Substitutions in a nanobody modelled against a Cupriavidus head decoration protein

A glutamate on one strand of the head decoration protein from Cupriavidus stood out in a binding site built largely from prolines, alanines and valines. A nanobody (VHH) of 119 residues was modelled against this site and then altered by substitution. No binding measurements entered this work, and every structure and outcome was a prediction.

Target sequence: MQILQEGNHTAEFLLSEGPGQISREQGVLAPTAAALPSGQVLAKNADGKFEPFEEADVATQPAEAVLYGAVPASAVDQPISYIARLAEVAQARLTGYTIAAKAGLASKNIIVR

Starting nanobody: QVQLVESGGGLVQAGGSLRLSCAASGITVSDYNTGWYRQAPGKERELVAGIRSSDGKTYYADSVKGRFTISRDNAKNTVYLQMNSLKPEDTAVYYCAASGEENPFKPYWGQGTQVTVSS

Co-folded model of the target and the binder:
């Protein structure tokens, strides 16, 4: 069946989160060349805007968030919703995850399972 | 009043080159995220290339990487798109876009310039 539907399902990576809205925040994603899916591991740049986590940059830009809603490729900043803290996430459903991201996410109480 | 005016489009044979210009007024391009989008008939507008205002980093859609180069000339307040090795699938209207602190999520748009690549 060719269903008119969403692409990747939002929050399939999310196993648990804190009560209410305590785990989620709104932020700004810097321009990206590619669409980013729900579950994209994020780091923050020096301007306080999010970018996809890059293992090569872990010393200065550790992983600290996971993208909640997917976003398209964009030449402009985009508003995003992200998991900021107090959550369990499924490693197999994350995008851009490497073991180098684990400590940064754990420091925000985002536990990779 | 912000204006972005594209120019440099036209008809070109496959394998050829064009350079698009986006002359800006009412903003300083170096303070803005800037980029080029394109839209072919019946298709959605898609990102082609951009320059991040914070660090000047350029980035490209996979379909144009290695063939197109975005740049800017701050003295002329102009953003360029050098398009090499053009293919028929590059045929589209090309739009310049800019966003900054006052319009971070909804860019200013130019009028567009037509690029047509013949086989």
């Amino acid at each position: 069946m060719q269903i008119l539907q969403e692409g990747n399902h939002t929050a399939e990576f999310l196993l648990s989160e804190g009560p209410g809205q305590i785990s989620r925040e709104q932020g700004v994603l810097a321009p990206t060349a590619a669409a980013l899916p729900s579950g994209q591991v994020l780091a923050k740049n020096a301007d306080g805007k999010f970018e996809p986590f890059e293992e090569a940059d872990v010393a200065t830009q550790p992983a600290e968030a996971v993208l909640y809603g997917a976003v398209p490729a964009s030449a402009v900043d985009q508003p995003i919703s992200y998991i900021a803290r107090l959550a369990e996430v499924a490693q197999a459903r994350l995008t851009g995850y490497t073991i180098a991201a684990k400590a940064g996410l754990a420091s925000k109480n985002i536990i990779v399972r | 009043q912000v204006q972005l005016v594209e120019s440099g489009g036209g008809l070109v044979q496959a394998g050829g080159s064009l350079r698009l210009s986006c002359a800006a007024s009412g903003i300083t391009v170096s303070d803005y995220n800037t980029g080029w989008y394109r839209q072919a008939p019946g298709k959605e507008r898609e990102l082609v290339a951009g320059i991040r205002s914070s660090d000047g980093k350029t980035y490209y859609a996979d379909s144009v990487k290695g063939r197109f180069t975005i740049s800017r000339d701050n003295a002329k307040n102009t953003v360029y798109l050098q398009m090499n090795s053009l293919k028929p699938e590059d045929t589209a209207v090309y739009y310049c876009a800019a966003s900054g602190e006052e319009n971070p999520f909804k860019p200013y748009w130019g009028q567009g310039t037509q690029v047509t690549v013949s086989s």

Numbering ran sequentially along each chain and followed no antibody scheme. In the starting model, the glutamate, target E51, formed a salt bridge with binder R52. Target P31 lay against binder N33, R52 and Y59, and N33 also hydrogen-bonded to target D77. The nanobody's framework residues Y37 and L47 met the target loop around A75, while CDR3 covered target V28 and the stretch from V76 to P79. Each mutant was built from and compared with the current lead, initially the starting design. All substitutions were in the binder.

Mutant 1. S54R replaced a CDR2 serine that only grazed target D47. The calculation disfavored it. No reliable binding pose emerged, so the arginine's contacts could not be assigned. A positive charge near an aspartate might have formed a salt bridge, but the long, flexible side chain may have fitted this turn poorly.

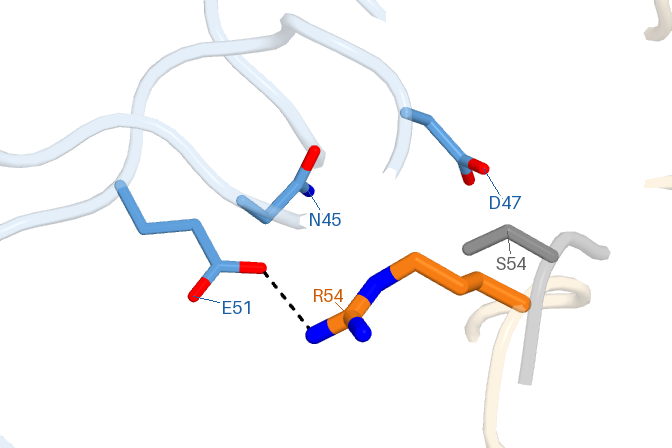
S54R is shown near target N45, D47 and E51, with the old side chain in gray, the new one in orange and target residues in blue. In every panel, a dashed line is a polar contact in that particular model; the text counts only contacts that most of the models share.

Mutant 2. In CDR3, P104 made marginal contact with target V76 and D77, and was changed by P104F. This mutant was strongly disfavored and could not be placed on the target with confidence. Proline restricts the backbone, and exchanging it for a large aromatic residue may have altered the shape of the loop that carried binder F105.

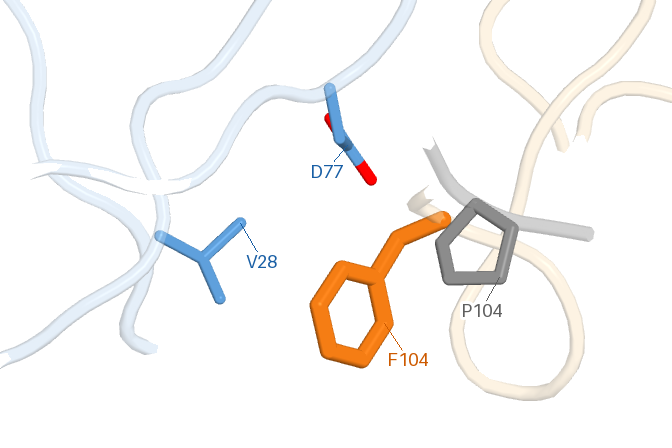
P104F is shown with target V28 and D77.

Mutant 3. S54P put proline in place of the CDR2 serine at the fringe of target D47. It was favored by the calculation and became the current lead. The proline packed against D47, making closer contact than the serine had. Its compact ring may also have steadied the turn following binder R52, which suggested that shape mattered more here than complementary charge.

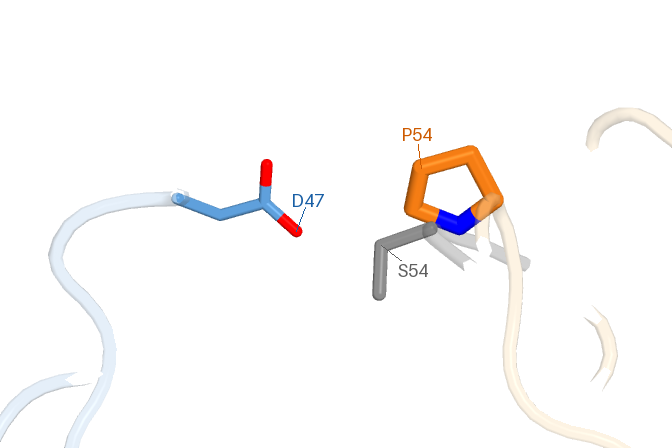
S54P is shown beside target D47.

Mutant 4. R52Q changed the CDR2 arginine that rested on target P31 and paired with target E51. The calculation went heavily against the mutant, and its pose was uncertain. Glutamine can donate hydrogen bonds but is shorter and uncharged, so loss of the salt bridge was a likely cause.

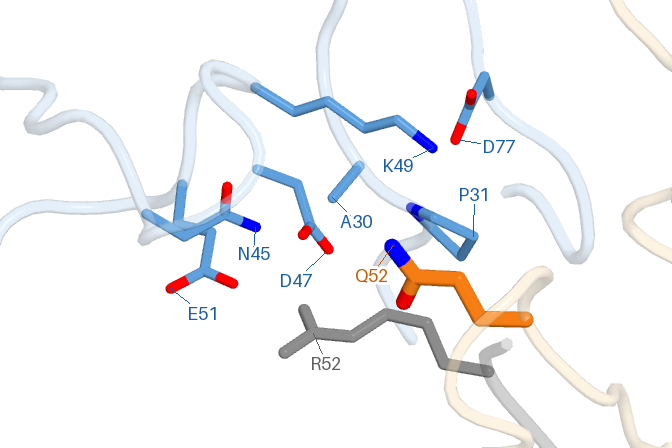
R52Q is shown among target A30, P31, N45, D47, K49, E51 and D77.

Mutant 5. P104G removed the ring of the CDR3 proline that skimmed target V76 and D77. The result was strongly disfavored, with no dependable pose. Because both a larger and a smaller residue had fared badly, crowding alone was an unlikely explanation. The proline probably served to hold CDR3 in shape.

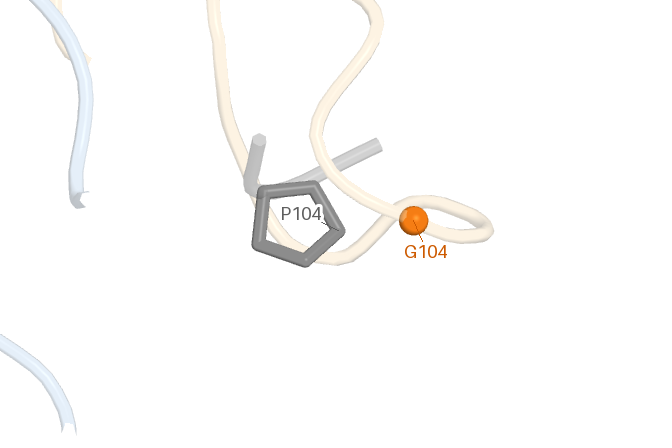
P104G is laid onto the earlier design's pose, with no target residue close enough to be drawn.

Mutant 6. G35, at the end of CDR1, lay in faint contact with target A75, and G35W gave it the largest aromatic side chain. The calculation strongly disfavored this change and found no convincing arrangement of the complex. The indole probably took up space that the target loop needed to reach binder Y37 and L47.

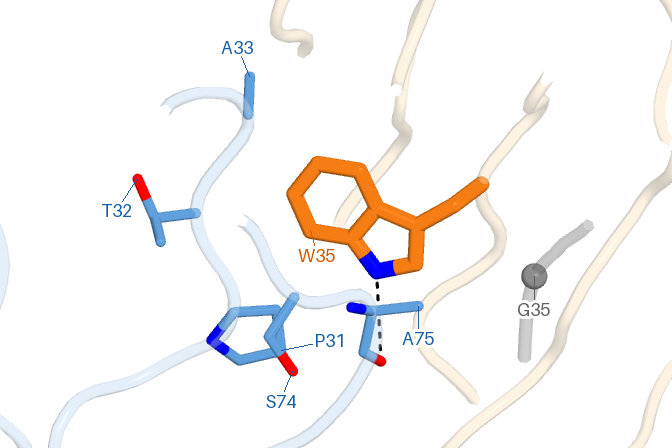
G35W is shown with target P31, T32, A33, S74 and A75.

Mutant 7. R52F placed an aromatic ring where the arginine had bridged to target E51 and packed against P31. It too was disfavored by a wide margin, and the binding mode was unresolved. Aromatic rings often stack well on proline, but phenylalanine had no charge to offer the glutamate, and any such packing was apparently no substitute.

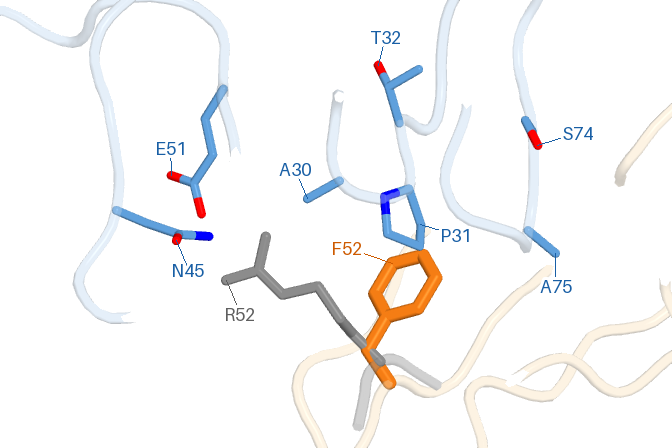
R52F is laid onto the earlier design's pose, near target A30, P31, T32, N45, E51, S74 and A75.

Mutant 8. G35I introduced a branched aliphatic side chain at the glycine bordering target A75. Strongly disfavored, the mutant yielded no trustworthy pose. Isoleucine is a natural hydrophobic partner for alanine and is smaller than tryptophan, yet it seemed still too large for the available space.

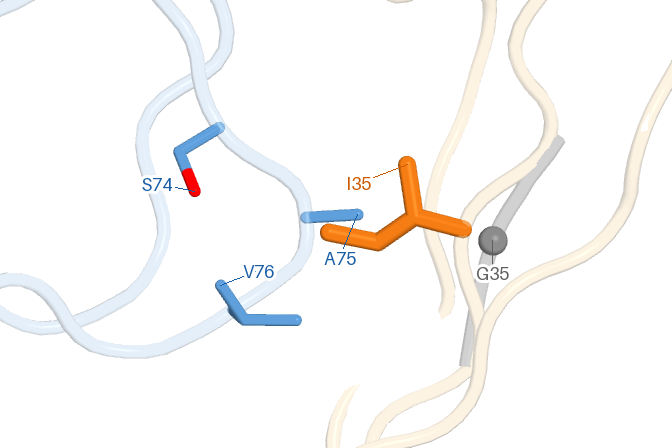
G35I is laid onto the earlier design's pose, beside target S74, A75 and V76.

Mutant 9. With G35Y, the same glycine near target A75 became a tyrosine. The calculation again placed the mutant far below the current lead and could not settle on a pose. A flat ring with a polar tip did not rescue the position. Together, the variants suggested that the absence of a side chain was what let the target approach closely.

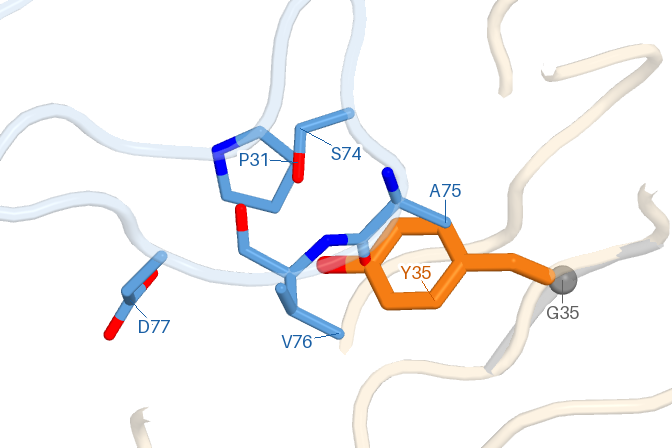
G35Y is laid onto the earlier design's pose, with target P31, S74, A75, V76 and D77.

Mutant 10. R52K exchanged one basic residue for another at the contact with target P31 and E51. It was disfavored, though less severely than the glutamine or phenylalanine. The lysine kept both the packing on P31 and the salt bridge to E51. Positive charge therefore appeared sufficient to preserve the pose, while arginine's longer reach and flat guanidinium group may have given the better fit.

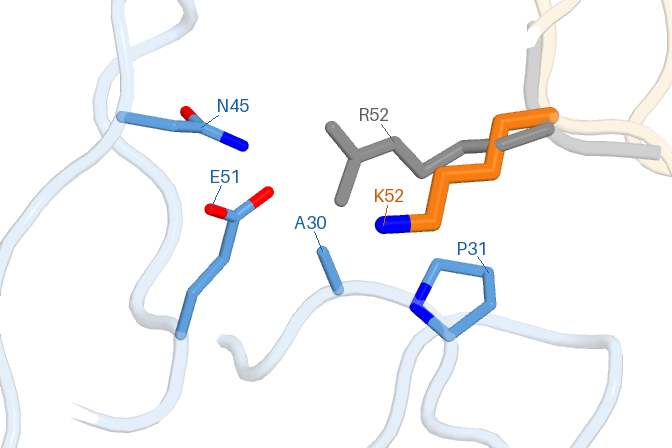
R52K is shown with target A30, P31, N45 and E51.

Mutant 11. R52H substituted an imidazole for the arginine that engaged target E51 and P31. The calculation disfavored it sharply, leaving the position of the nanobody in doubt. Histidine is short and mostly neutral at physiological pH. Its outcome fitted the inference that this position needed a positive charge on a long side chain.

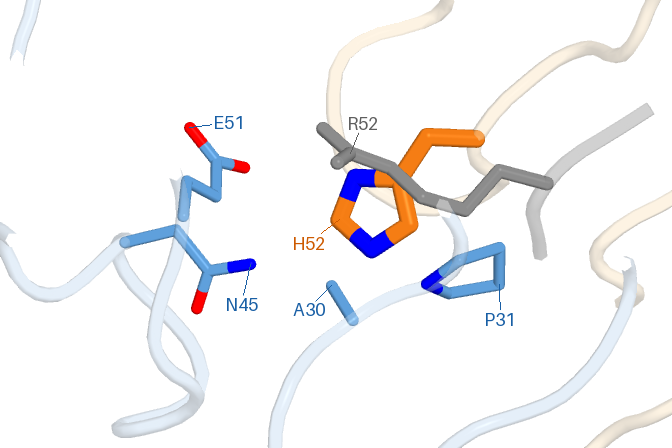
R52H is shown with target A30, P31, N45 and E51.

Mutant 12. S99G removed the side chain of a CDR3 serine that packed against target V76. The calculation favored this mutant, which replaced the current lead and carried S54P forward. The glycine only brushed V76, so the contacts did not explain the gain. Removing a hydroxyl from beside a nonpolar valine, or allowing the backbone more freedom, may have helped.

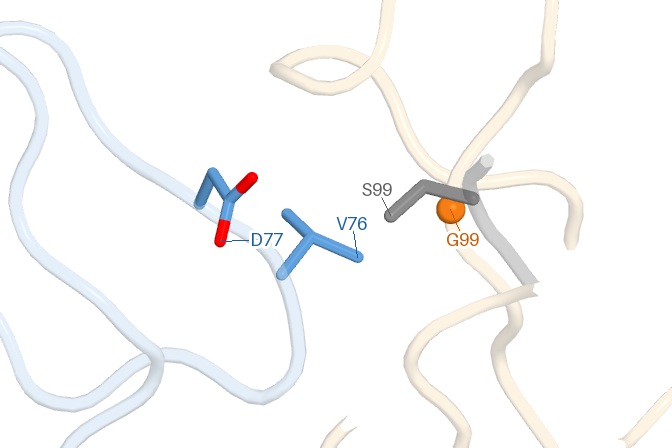
S99G is shown near target V76 and D77.

Mutant 13. T34I altered a CDR1 threonine that had only slight contact with target A75. The substitution was favored and joined S54P and S99G in the current lead. The isoleucine remained just as peripheral to A75, but a backbone-to-backbone hydrogen bond appeared elsewhere, between binder P104 and target D77. Position 34 usually points into a nanobody's core, so a more hydrophobic residue may have improved internal packing and indirectly adjusted the loops.

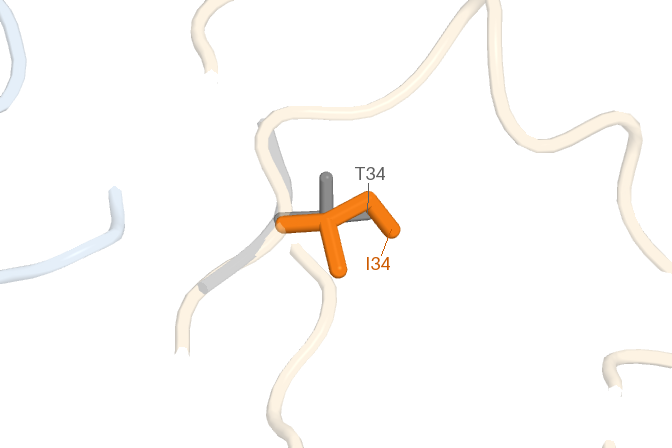
T34I is shown with no target residue near enough to be drawn.

Mutant 14. F105 of CDR3 lay across target V28, D77, Q78 and P79, and F105L replaced its ring with a smaller aliphatic group. This was strongly disfavored by the calculation, and no pose could be assigned with confidence. Leucine retained the hydrophobic character but probably lacked the broad, flat face needed to span the patch.

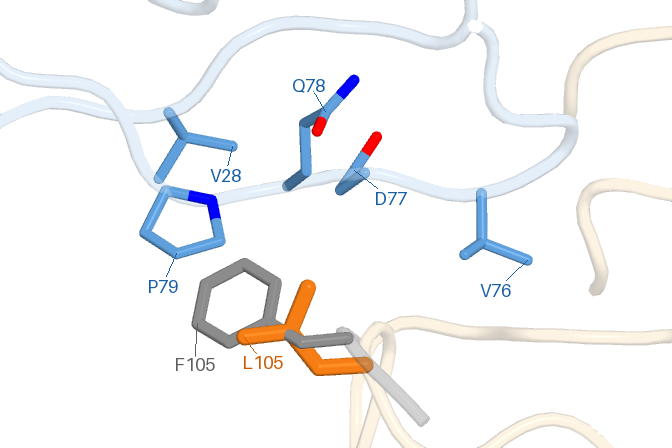
F105L is shown with target V28, V76, D77, Q78 and P79.

Mutant 15. F105W enlarged the ring that covered target V28 and D77 through P79. The calculation disfavored it, but by less than the leucine. The tryptophan packed on the same target residues, while the backbone hydrogen bond between binder P104 and target D77 was lost. An aromatic face thus seemed to suit the patch, although the extra bulk may have nudged the adjacent backbone out of position.

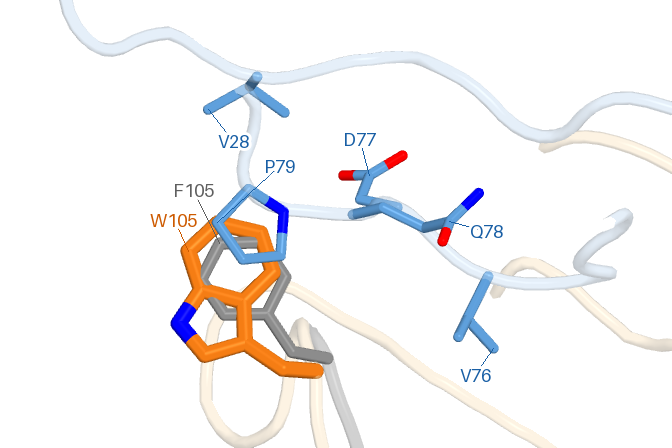
F105W is shown with target V28, V76, D77, Q78 and P79.

Mutant 16. N33I replaced the CDR1 asparagine that packed on target P31 and hydrogen-bonded to target D77. The mutant was heavily disfavored and had no well-defined pose. Isoleucine is similar in size and might have suited the proline, but its side chain cannot donate a hydrogen bond, which probably left the aspartate without its partner.

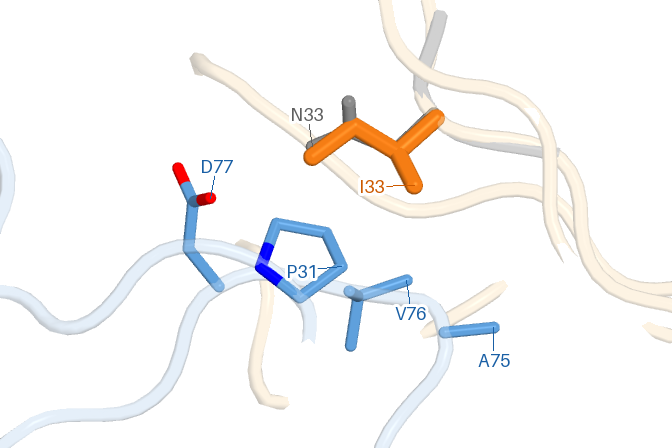
N33I is laid onto the earlier design's pose, near target P31, A75, V76 and D77.

Mutant 17. N33F put an aromatic ring at the same contact with target P31 and D77. The calculation strongly disfavored this substitution as well, and the complex was not confidently modelled. Both nonpolar replacements removed the amide, pointing to the hydrogen bond with D77 as the feature that mattered. The ring may also have caused crowding.

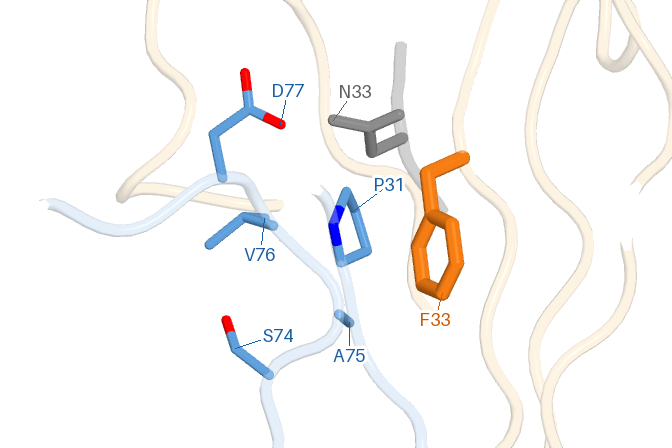
N33F is shown with target P31, S74, A75, V76 and D77.

The best design overall was mutant 13, which carried T34I/S54P/S99G. The calculation favored it strongly over the starting design, and its interface was predicted with confidence.

Final nanobody: QVQLVESGGGLVQAGGSLRLSCAASGITVSDYNIGWYRQAPGKERELVAGIRSPDGKTYYADSVKGRFTISRDNAKNTVYLQMNSLKPEDTAVYYCAAGGEENPFKPYWGQGTQVTVSS

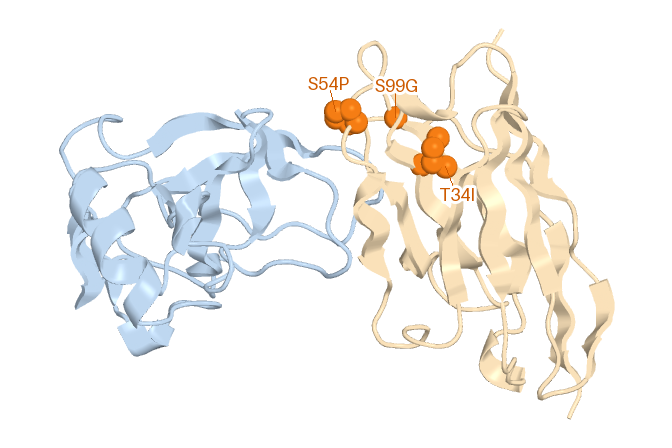
The final complex is shown with the target in pale blue, the binder in pale orange and the side chains that differ from the start as orange spheres.

Taken together, the predictions favored a binder that met each part of this site with closely matched chemistry. Target E51 called for a long, positively charged side chain at binder position 52, with arginine preferred to lysine. Target D77 was best served by a small hydrogen-bonding amide at position 33, and it also bonded to the backbone of binder P104. The patch formed by target V28 and D77 through P79 suited an aromatic ring of phenylalanine's size at position 105. Binder Y37, L47, Y59 and P107 completed the modelled interface around target P31, A33 and A73 through V76, with Y37 hydrogen-bonding to the backbone of A75, although none of these positions was varied.

The predicted gains came from residues outside those main contacts: proline at binder position 54, glycine at 99 and isoleucine at 34. The calculations argued against bulky side chains in place of G35, phenylalanine or glycine in place of P104, arginine at 54, neutral residues at 52, nonpolar residues at 33, and leucine or tryptophan at 105. Light contact with the target did not mark a position as free to change, as the outcomes at G35 and P104 showed.